The target was a stress-response A/B barrel domain-containing protein from Helotiales.

Target sequence: MAGIIRITMFKAPTQSSRDALLKNYEKLSKTAVKNSTPYILSLQAGESQPNDPRTQGYSVVAKTEFKDLEDMKYYEDSCEAHRWFKGEVKNLGVEGVCCVFFEASVVG

Starting nanobody (VHH) binder, numbered sequentially rather than by an antibody scheme: QLQLVESGGGLVQAGGSLRLSCTASGSALHYGWFRQGPGKEREFVAVITGDSEYTYYVDSVKGRFTISRDNAKNTLYLQMNSLKSEDTAVYYCAAWTREPRLKRYWGKGTRVTVSS

This is the structural model for those sequences.
């Protein structure tokens, strides 16, 4: 059964903000739980390559995967670890956020 | 493939204590204990994060059971104090990995019988 893929991109202007985002994603991956057990199927995050003009200033990108829409909505609305993560983002001088999610139509 | 081997189950009188152990063949994101009592479904007991920073317990065991890990031995423990007859169950070690996708592993279980 195909899951839900979520892409979150941040315009993080300083190296310190990019480093902090990545460290916070690492903590998020270790602490996020639903009913006391882990539920995020996969989490990958990294800095984007800055030399492509199509990047449009997005400097940190994360890919998270969930079993279904219910778990993705839990991540957004109820997950204490993600609430902490979002609170930390407010302190990092992030200049923009783009977030999309989808069910894969093409699987390689 | 993560391997989990439990030990420490046995017969104990109500009010007594018992410590369960679980040796893991590798590192995991989280480790936990579940139990299955007679005629019941397997239920959550406790979980600890791989770095041992956070623990969670089902309400019925709070204050009586303690989950912990020894990183050097890659061993998970469940200290069970003030045991009650309703704690009688087969106890299962669990672990979760994400490499790259979340997967849960079970041990074979160890039987705990609490006599009145």
């Amino acid at each position: 059964m195909a899951g839900i893929i979520r892409i979150t991109m941040f315009k993080a202007p300083t190296q310190s903000s990019r480093d902090a985002l990545l460290k916070n994603y690492e903590k998020l991956s270790k602490t996020a739980v639903k009913n006391s057990t882990p539920y995020i199927l996969s989490l990958q995050a990294g800095e984007s390559q800055p030399n492509d003009p199509r990047t449009q200033g997005y400097s940190v990108v994360a890919k998270t995967e969930f079993k279904d829409l219910e778990d993705m909505k839990y991540y957004e609305d109820s997950c204490e670890a993600h609430r902490w993560f979002k609170g930390e983002v407010k302190n990092l001088g992030v200049e923009g956020v783009c977030c999309v999610f989808f069910e894969a139509s093409v699987v390689g | 493939q993560l391997q989990l081997v439990e030990s420490g189950g046995g017969l104990v009188q109500a009010g007594g204590s018992l410590r369960l152990s679980c040796t893991a063949s590798g590192s995991a994101l989280h480790y936990g204990w579940f139990r299955q009592g007679p005629g019941k479904e397997r239920e959550f007991v406790a979980v600890i994060t791989g770095d041992s920073e956070y623990t969670y317990y089902v309400d019925s065991v709070k204050g009586r059971f303690t989950i912990s890990r020894d990183n050097a031995k890659n061993t998970l423990y469940l200290q069970m104090n003030s045991l009650k007859s309703e704690d009688t169950a087969v106890y299962y070690c669990a672990a979760w990995t994400r490499e790259p996708r979340l997967k849960r592993y079970w041990g074979k279980g160890t039987r705990v019988t609490v006599s009145s």

All structures and outcomes described here were computed, and none was measured.

## Variant 1: R98Y

In the starting design, the first incumbent, binder R98 hydrogen-bonded to the backbone of target S29 and I40 and lay against I40, L41 and S42. Judged against the incumbent, the R98Y variant's predicted hold on the target was looser. It yielded no reliable pose. Tyrosine probably could not reproduce the backbone bonds of the flexible arginine, and the edit was dropped.

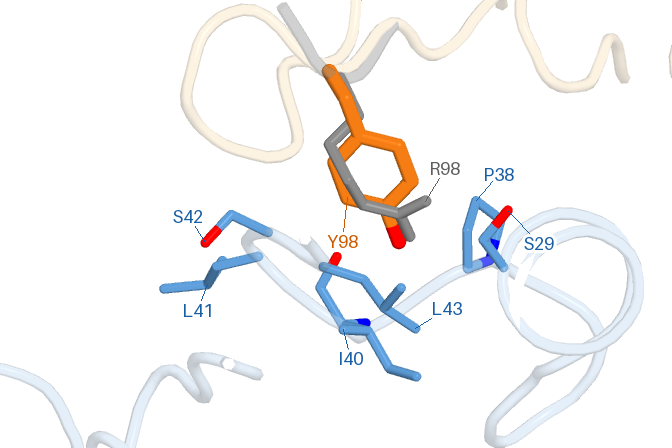
R98Y overlaid on the incumbent's pose, with the old side chain gray, the new one orange and target residues, including S29, I40 and L41, blue. In every panel, a dashed line is a polar contact in that particular model; the text follows the consensus of the predictions, so the two can differ.

## Variant 2: W96F

W96F reduced the size of a binder aromatic residue that rested on target loop residues T37 and P38. With this edit, the binder was predicted to bind more loosely than the incumbent. The new contacts could not be established, but the single ring may have covered too little of the loop.

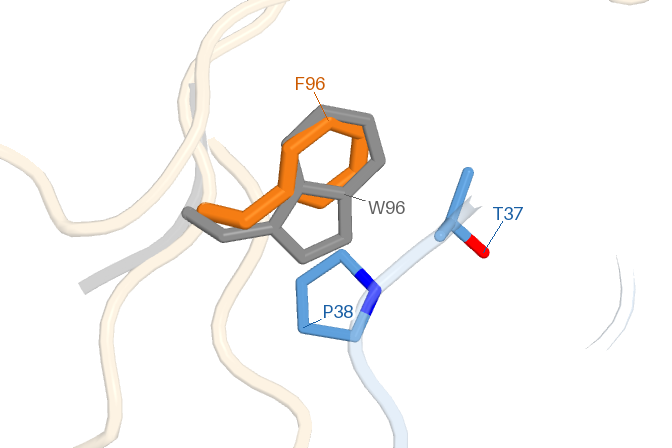
W96F overlaid on the incumbent's pose beside target T37 and P38.

## Variant 3: T49W

Binder T49, which only grazed K30 in a target helix, was changed to tryptophan. T49W likely made the design a far looser binder than the incumbent. Its placement on the target was uncertain. One possible reason was a lack of room for so large a ring.

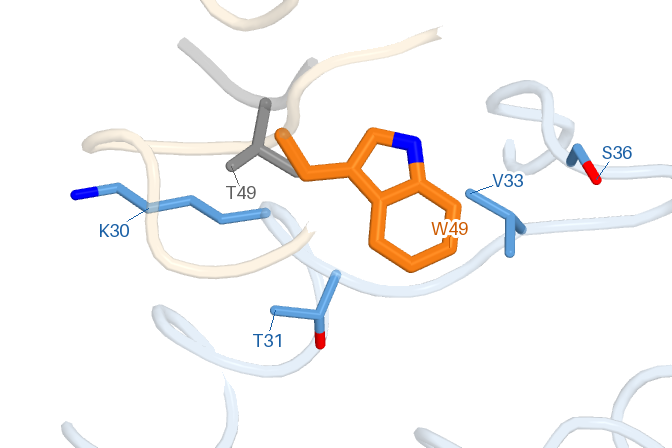
T49W with target K30, T31, V33 and S36.

## Variant 4: D51H

D51H replaced a binder aspartate that also made only marginal contact with target K30. With D51H in place, the target was predicted to be engaged far worse than by the incumbent. No dependable pose emerged. The slight original contact did not explain so large an effect, although a negative charge near the lysine may have mattered.

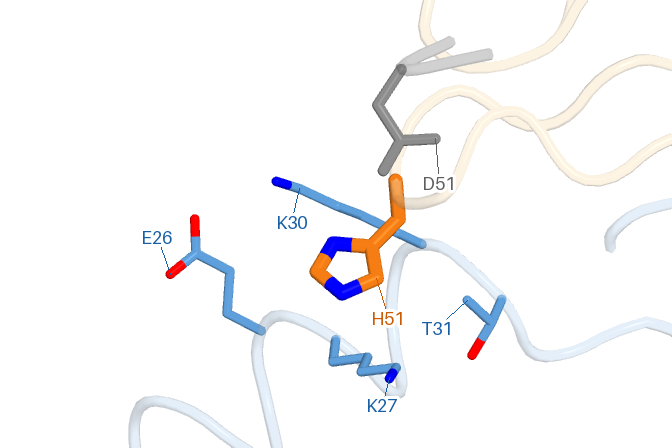
D51H superposed on the incumbent's pose near target E26, K27, K30 and T31.

## Variant 5: R98T

R98T put a short polar residue where the binder's arginine had reached the backbone of target S29 and I40. The variant was expected to bind less strongly than the incumbent, and its contacts were unresolved. Since both tyrosine and threonine fell short, the position probably depended on arginine's combination of reach, charge and hydrogen-bond donors.

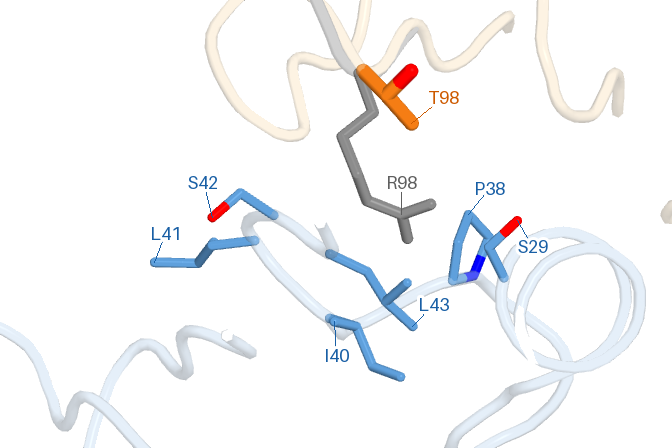
R98T laid onto the incumbent's pose near target S29, I40, L41 and S42.

## Variant 6: L102F

Binder L102, here changed to phenylalanine, sat against target P38, Y39 and L41 and shared a backbone-to-backbone hydrogen bond with L41. The L102F variant's modelled binding underperformed the incumbent's by a wide margin. It could not be placed reliably. A rigid ring may have fitted poorly where the two backbones came together.

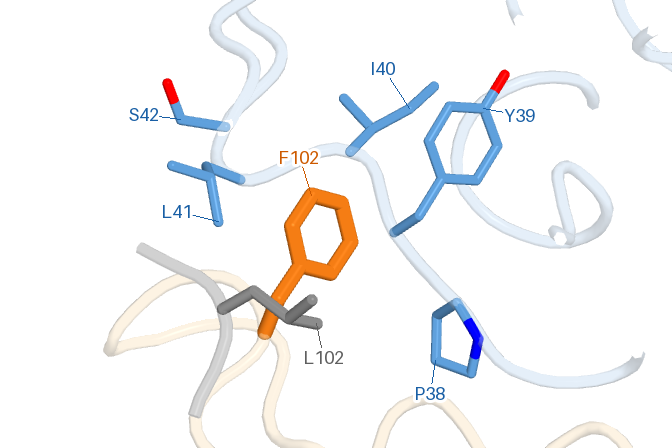
L102F overlaid on the incumbent's pose along target P38 to S42.

## Variant 7: R101H

R101H replaced a binder arginine that leaned on target L41 and formed a salt bridge with E65, both strand residues. Judged against the incumbent, the variant's predicted hold was far looser. No trustworthy pose was obtained. Histidine is shorter and mostly uncharged at neutral pH, so it probably could not sustain the salt bridge.

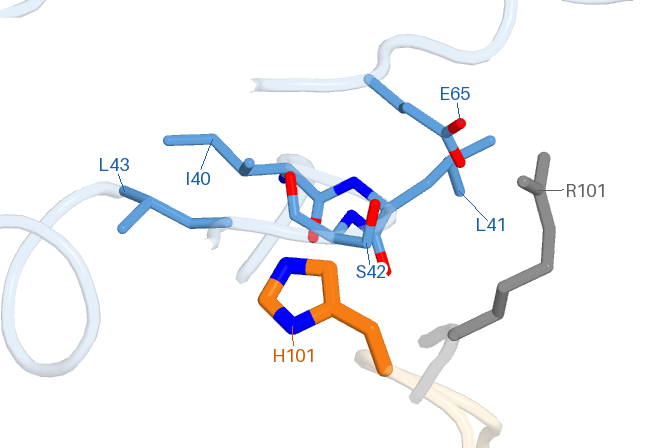
R101H superposed on the incumbent's pose near target L41, S42 and E65.

## Variant 8: L102V

L102V shortened the binder side chain that contacted target P38, Y39 and L41. This binder was predicted to bind much more loosely than the incumbent, which was still the starting design. Its bound geometry was uncertain. Together with the phenylalanine result, this suggested that leucine's particular length and branching mattered as well as its hydrophobicity.

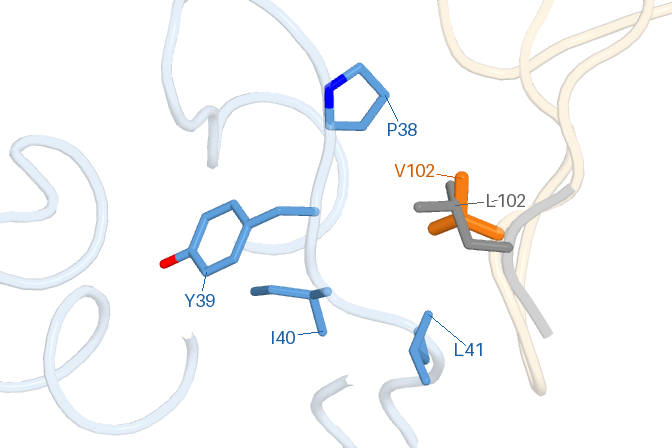
L102V laid onto the incumbent's pose beside target P38, Y39, I40 and L41.

## Variant 9: H30W

Binder H30, which hydrogen-bonded to the backbone of target K30 and touched P38, was changed to tryptophan. H30W likely made the design a tighter binder than the incumbent, and it was carried forward.

W30 lay against both target K30 and P38, though this model did not show the earlier hydrogen bond. Elsewhere, binder D51 gained a salt bridge with target K30, and binder Y56 and R98 gained hydrogen bonds to the backbone of target T31 and L41, respectively. Binder L29 lost contact with target P38, as did binder V47 and Y56 with target S36. The improvement may have come from the indole burying more nonpolar surface, from these wider adjustments, or from both.

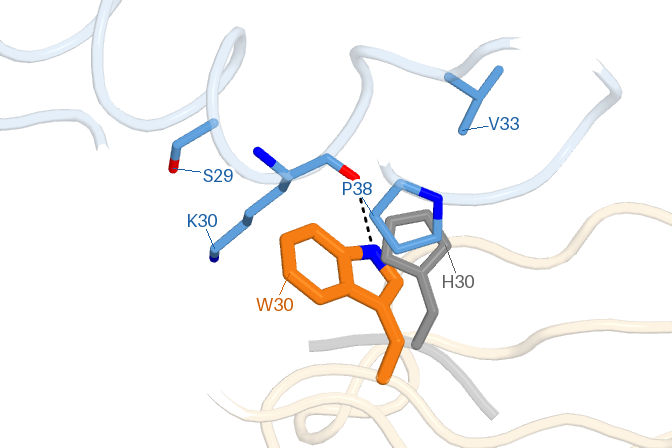
H30W with target S29, K30, V33 and P38.

## Variant 10: W96L

On the new incumbent, W96L placed an aliphatic side chain where the binder's tryptophan had covered target T37 and P38. With W96L in place, computed engagement of the target was far worse. The model gave no clear pose. As phenylalanine had also lost ground, this loop appeared to favor the broad, flat face of an indole.

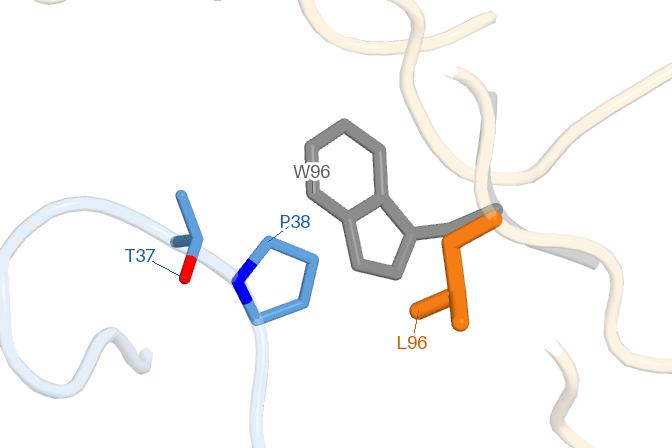
W96L overlaid on the incumbent's pose next to target T37 and P38.

## Variant 11: R101K

R101K exchanged one basic residue for another at the binder position that touched target L41 and paired with E65. The variant was predicted to bind more strongly and became the incumbent, carrying H30W and R101K. K101 kept both the L41 contact and the salt bridge. The unchanged contacts did not explain the gain, though lysine may have met E65 with a more comfortable geometry.

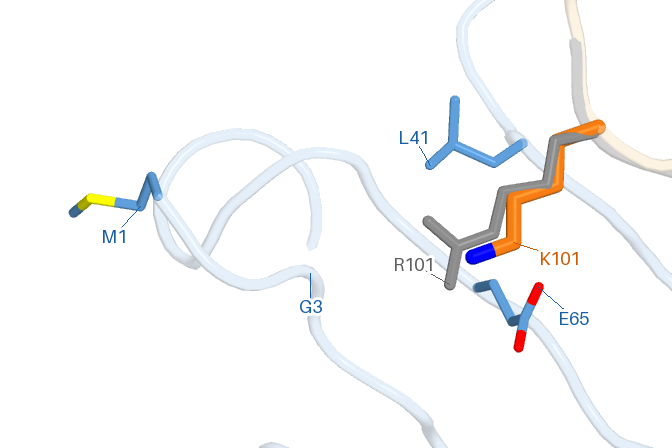
R101K with target M1, G3, L41 and E65.

## Variant 12: K101Y

K101Y substituted a neutral aromatic residue for the binder lysine that lay on target L41 and bridged to E65. The variant's modelled binding greatly underperformed the incumbent's, and no reliable pose was found. Like histidine, tyrosine offered a ring without a dependable positive charge, again pointing to the salt bridge as the likely requirement.

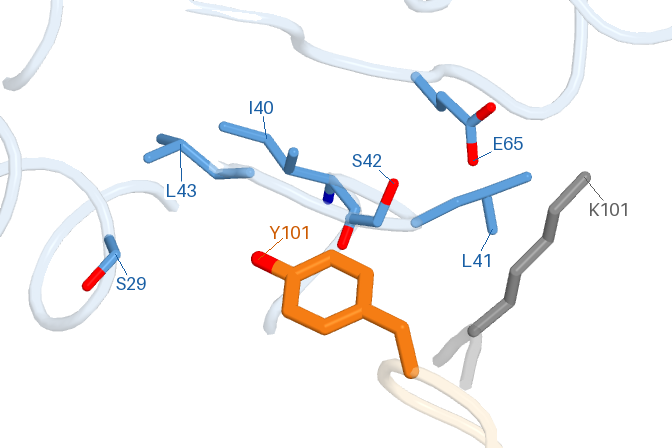
K101Y superposed on the incumbent's pose near target I40, L41, S42 and E65.

## Variant 13: W30D

Binder W30 was changed to aspartate. In the incumbent's model, the tryptophan contacted target K30 and P38 and also hydrogen-bonded to the K30 backbone. Judged against that design, the W30D variant's predicted hold was far looser. Its contacts could not be assigned. Any attraction to the target lysine apparently failed to make up for the lost ring surface.

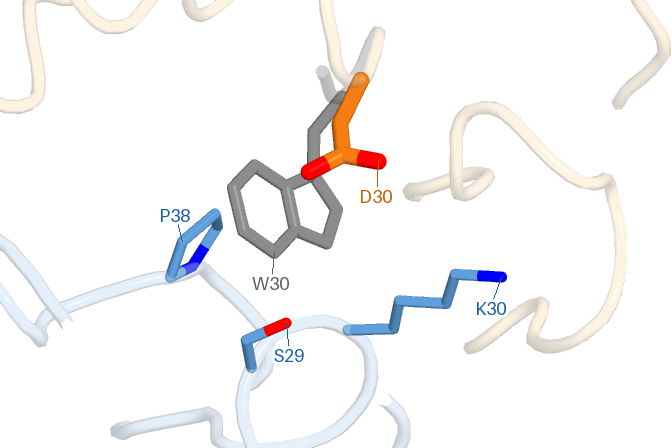
W30D laid onto the incumbent's pose beside target S29, K30 and P38.

## Variant 14: L102F

L102F was tested again, now alongside H30W and R101K. Here the binder's leucine touched target P38, Y39, I40 and L41 and retained its backbone bond with L41. On this binder, the edit was predicted to give much looser binding than the incumbent's. The pose was again uncertain, and the repeated loss suggested a local shape mismatch that the retained edits had not relieved.

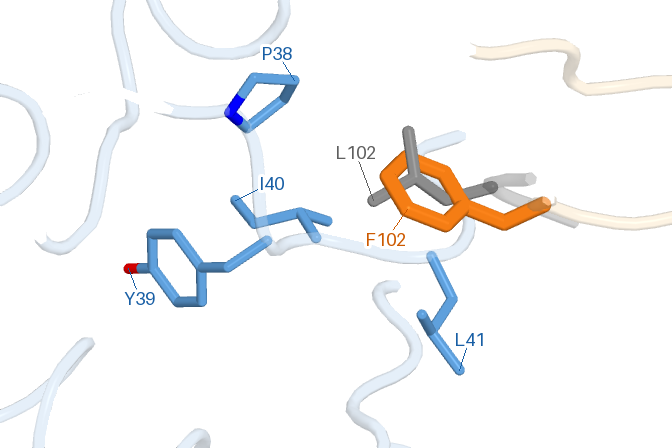
L102F with target P38, Y39, I40 and L41.

## Variant 15: Y56S

Y56S removed the ring of binder Y56, a residue that hydrogen-bonded to the backbone of target T31 and rested on loop residue V33. The variant was expected to bind about as strongly as the incumbent, which was kept. S56 made neither contact and merely brushed target S36. The tyrosine's interactions therefore seemed to bring little net benefit.

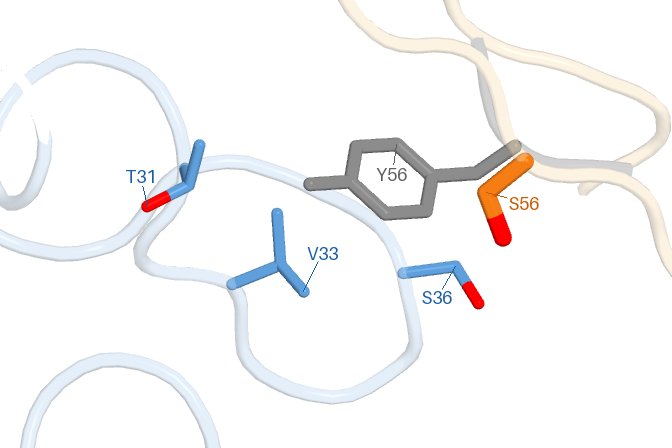
Y56S with target T31, V33 and S36.

## Variant 16: K101N

K101N put a shorter, neutral amide in place of the binder lysine that contacted target L41 and E65. The variant's computed binding fell far below the incumbent's. N101 still touched L41, but the salt bridge was gone. Because one contact survived without the other, this was the clearest indication that the position's value lay in charge pairing with E65.

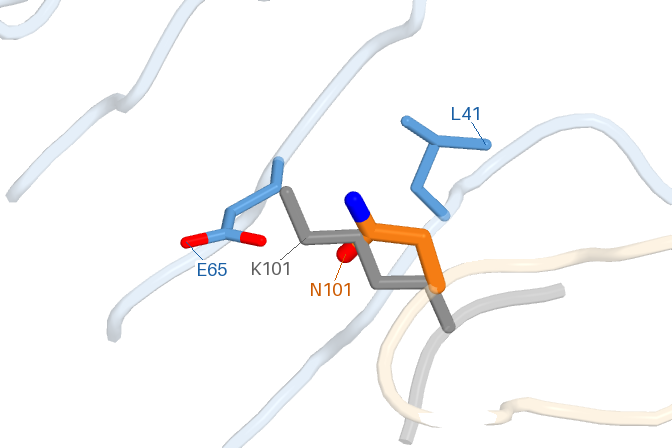
K101N with target L41 and E65.

## Variant 17: R98F

R98F replaced the binder arginine that, in the incumbent, bonded to the backbone of target I40 and L41 and lay against L41 and S42. Judged against the incumbent, the variant's predicted hold was far looser.

F98 preserved the packing against L41 and S42 but made neither hydrogen bond. Binder W30 gained contact with target V33 and binder T49 with target K30, while binder L102 lost target I40. In line with the tyrosine and threonine results, packing probably could not substitute for arginine's bonds to the target backbone.

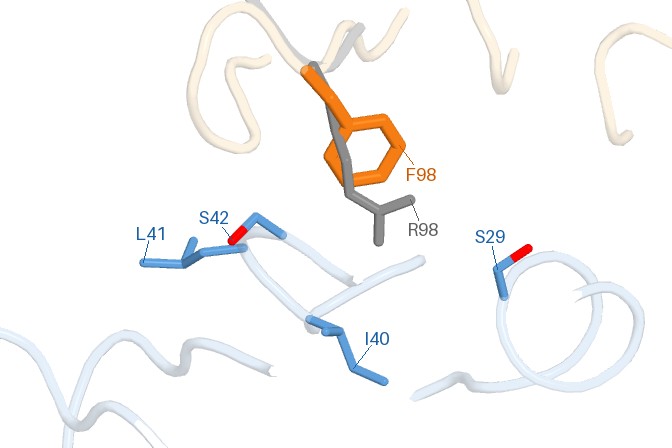
R98F with target S29, I40, L41 and S42.

## Variant 18: Y56I

Y56I introduced a branched aliphatic residue where the binder's tyrosine bonded to the backbone of target T31 and touched V33. This binder was predicted to bind more tightly and became the incumbent, adding Y56I to H30W and R101K.

I56 kept the V33 contact without the hydrogen bond. Serine had given up both with little effect, so the bond appeared dispensable, and a compact hydrophobic side chain may have suited the target valine better than either alternative.

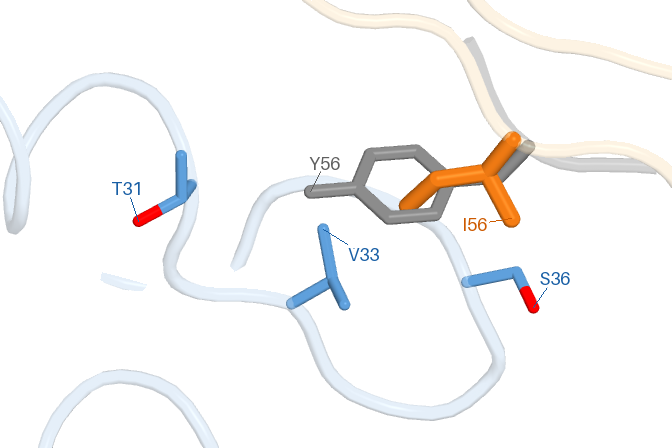
Y56I with target T31, V33 and S36.

## Variant 19: E53R

E53R reversed the charge of binder E53, which formed a salt bridge with target K30. The edit likely made the design a far looser binder than the incumbent, and it was not kept. R53 had no persistent contact with the target. Binder Y54 also lost its contact with target K30, and binder R98 its contact with target S42. Replacing attraction to the lysine with repulsion probably unsettled the interface beyond the edited site.

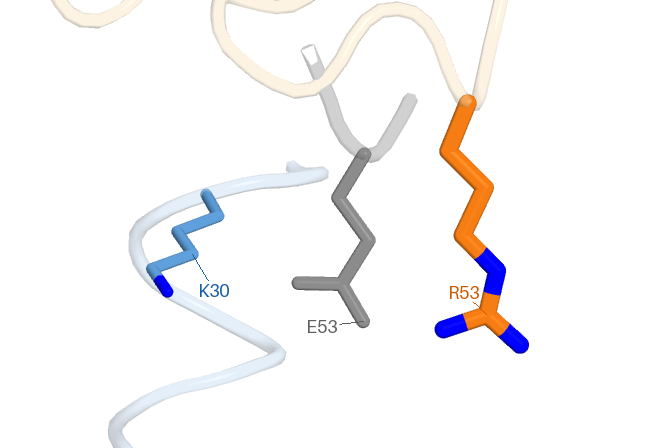
E53R with target K30.

## The final design and the target's preferences

The best design carried H30W, R101K and Y56I. It was predicted to bind far better than the starting design, and its interface was modelled with moderate confidence.

Final sequence: QLQLVESGGGLVQAGGSLRLSCTASGSALWYGWFRQGPGKEREFVAVITGDSEYTIYVDSVKGRFTISRDNAKNTLYLQMNSLKSEDTAVYYCAAWTREPKLKRYWGKGTRVTVSS

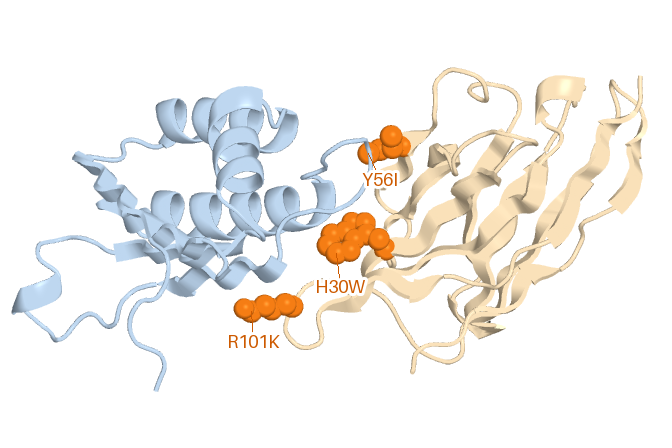
The final complex, with the target pale blue, the binder pale orange and the side chains changed by H30W, Y56I and R101K as orange spheres.

Along the target loop and strand from T37 to S42, the predictions favored closely matched side chains. These were tryptophans at binder positions 30 and 96 against target P38, a leucine at 102 where the backbones paired, and an arginine at 98 to donate hydrogen bonds to the target backbone. Beside target V33, the compact hydrophobic isoleucine was the best residue tried at binder position 56. Binder F44 contacted target S36 and T37, and binder Y54 contacted target K27, K30 and T31, but neither was varied.

The predictions also favored complementary charges: a positive residue at binder position 101, preferably lysine, for target E65, and acidic residues at binder positions 51 and 53 for target K30. They argued against removing or reversing those charges, shrinking either tryptophan, replacing binder R98 or L102, or placing a bulky ring at binder position 49.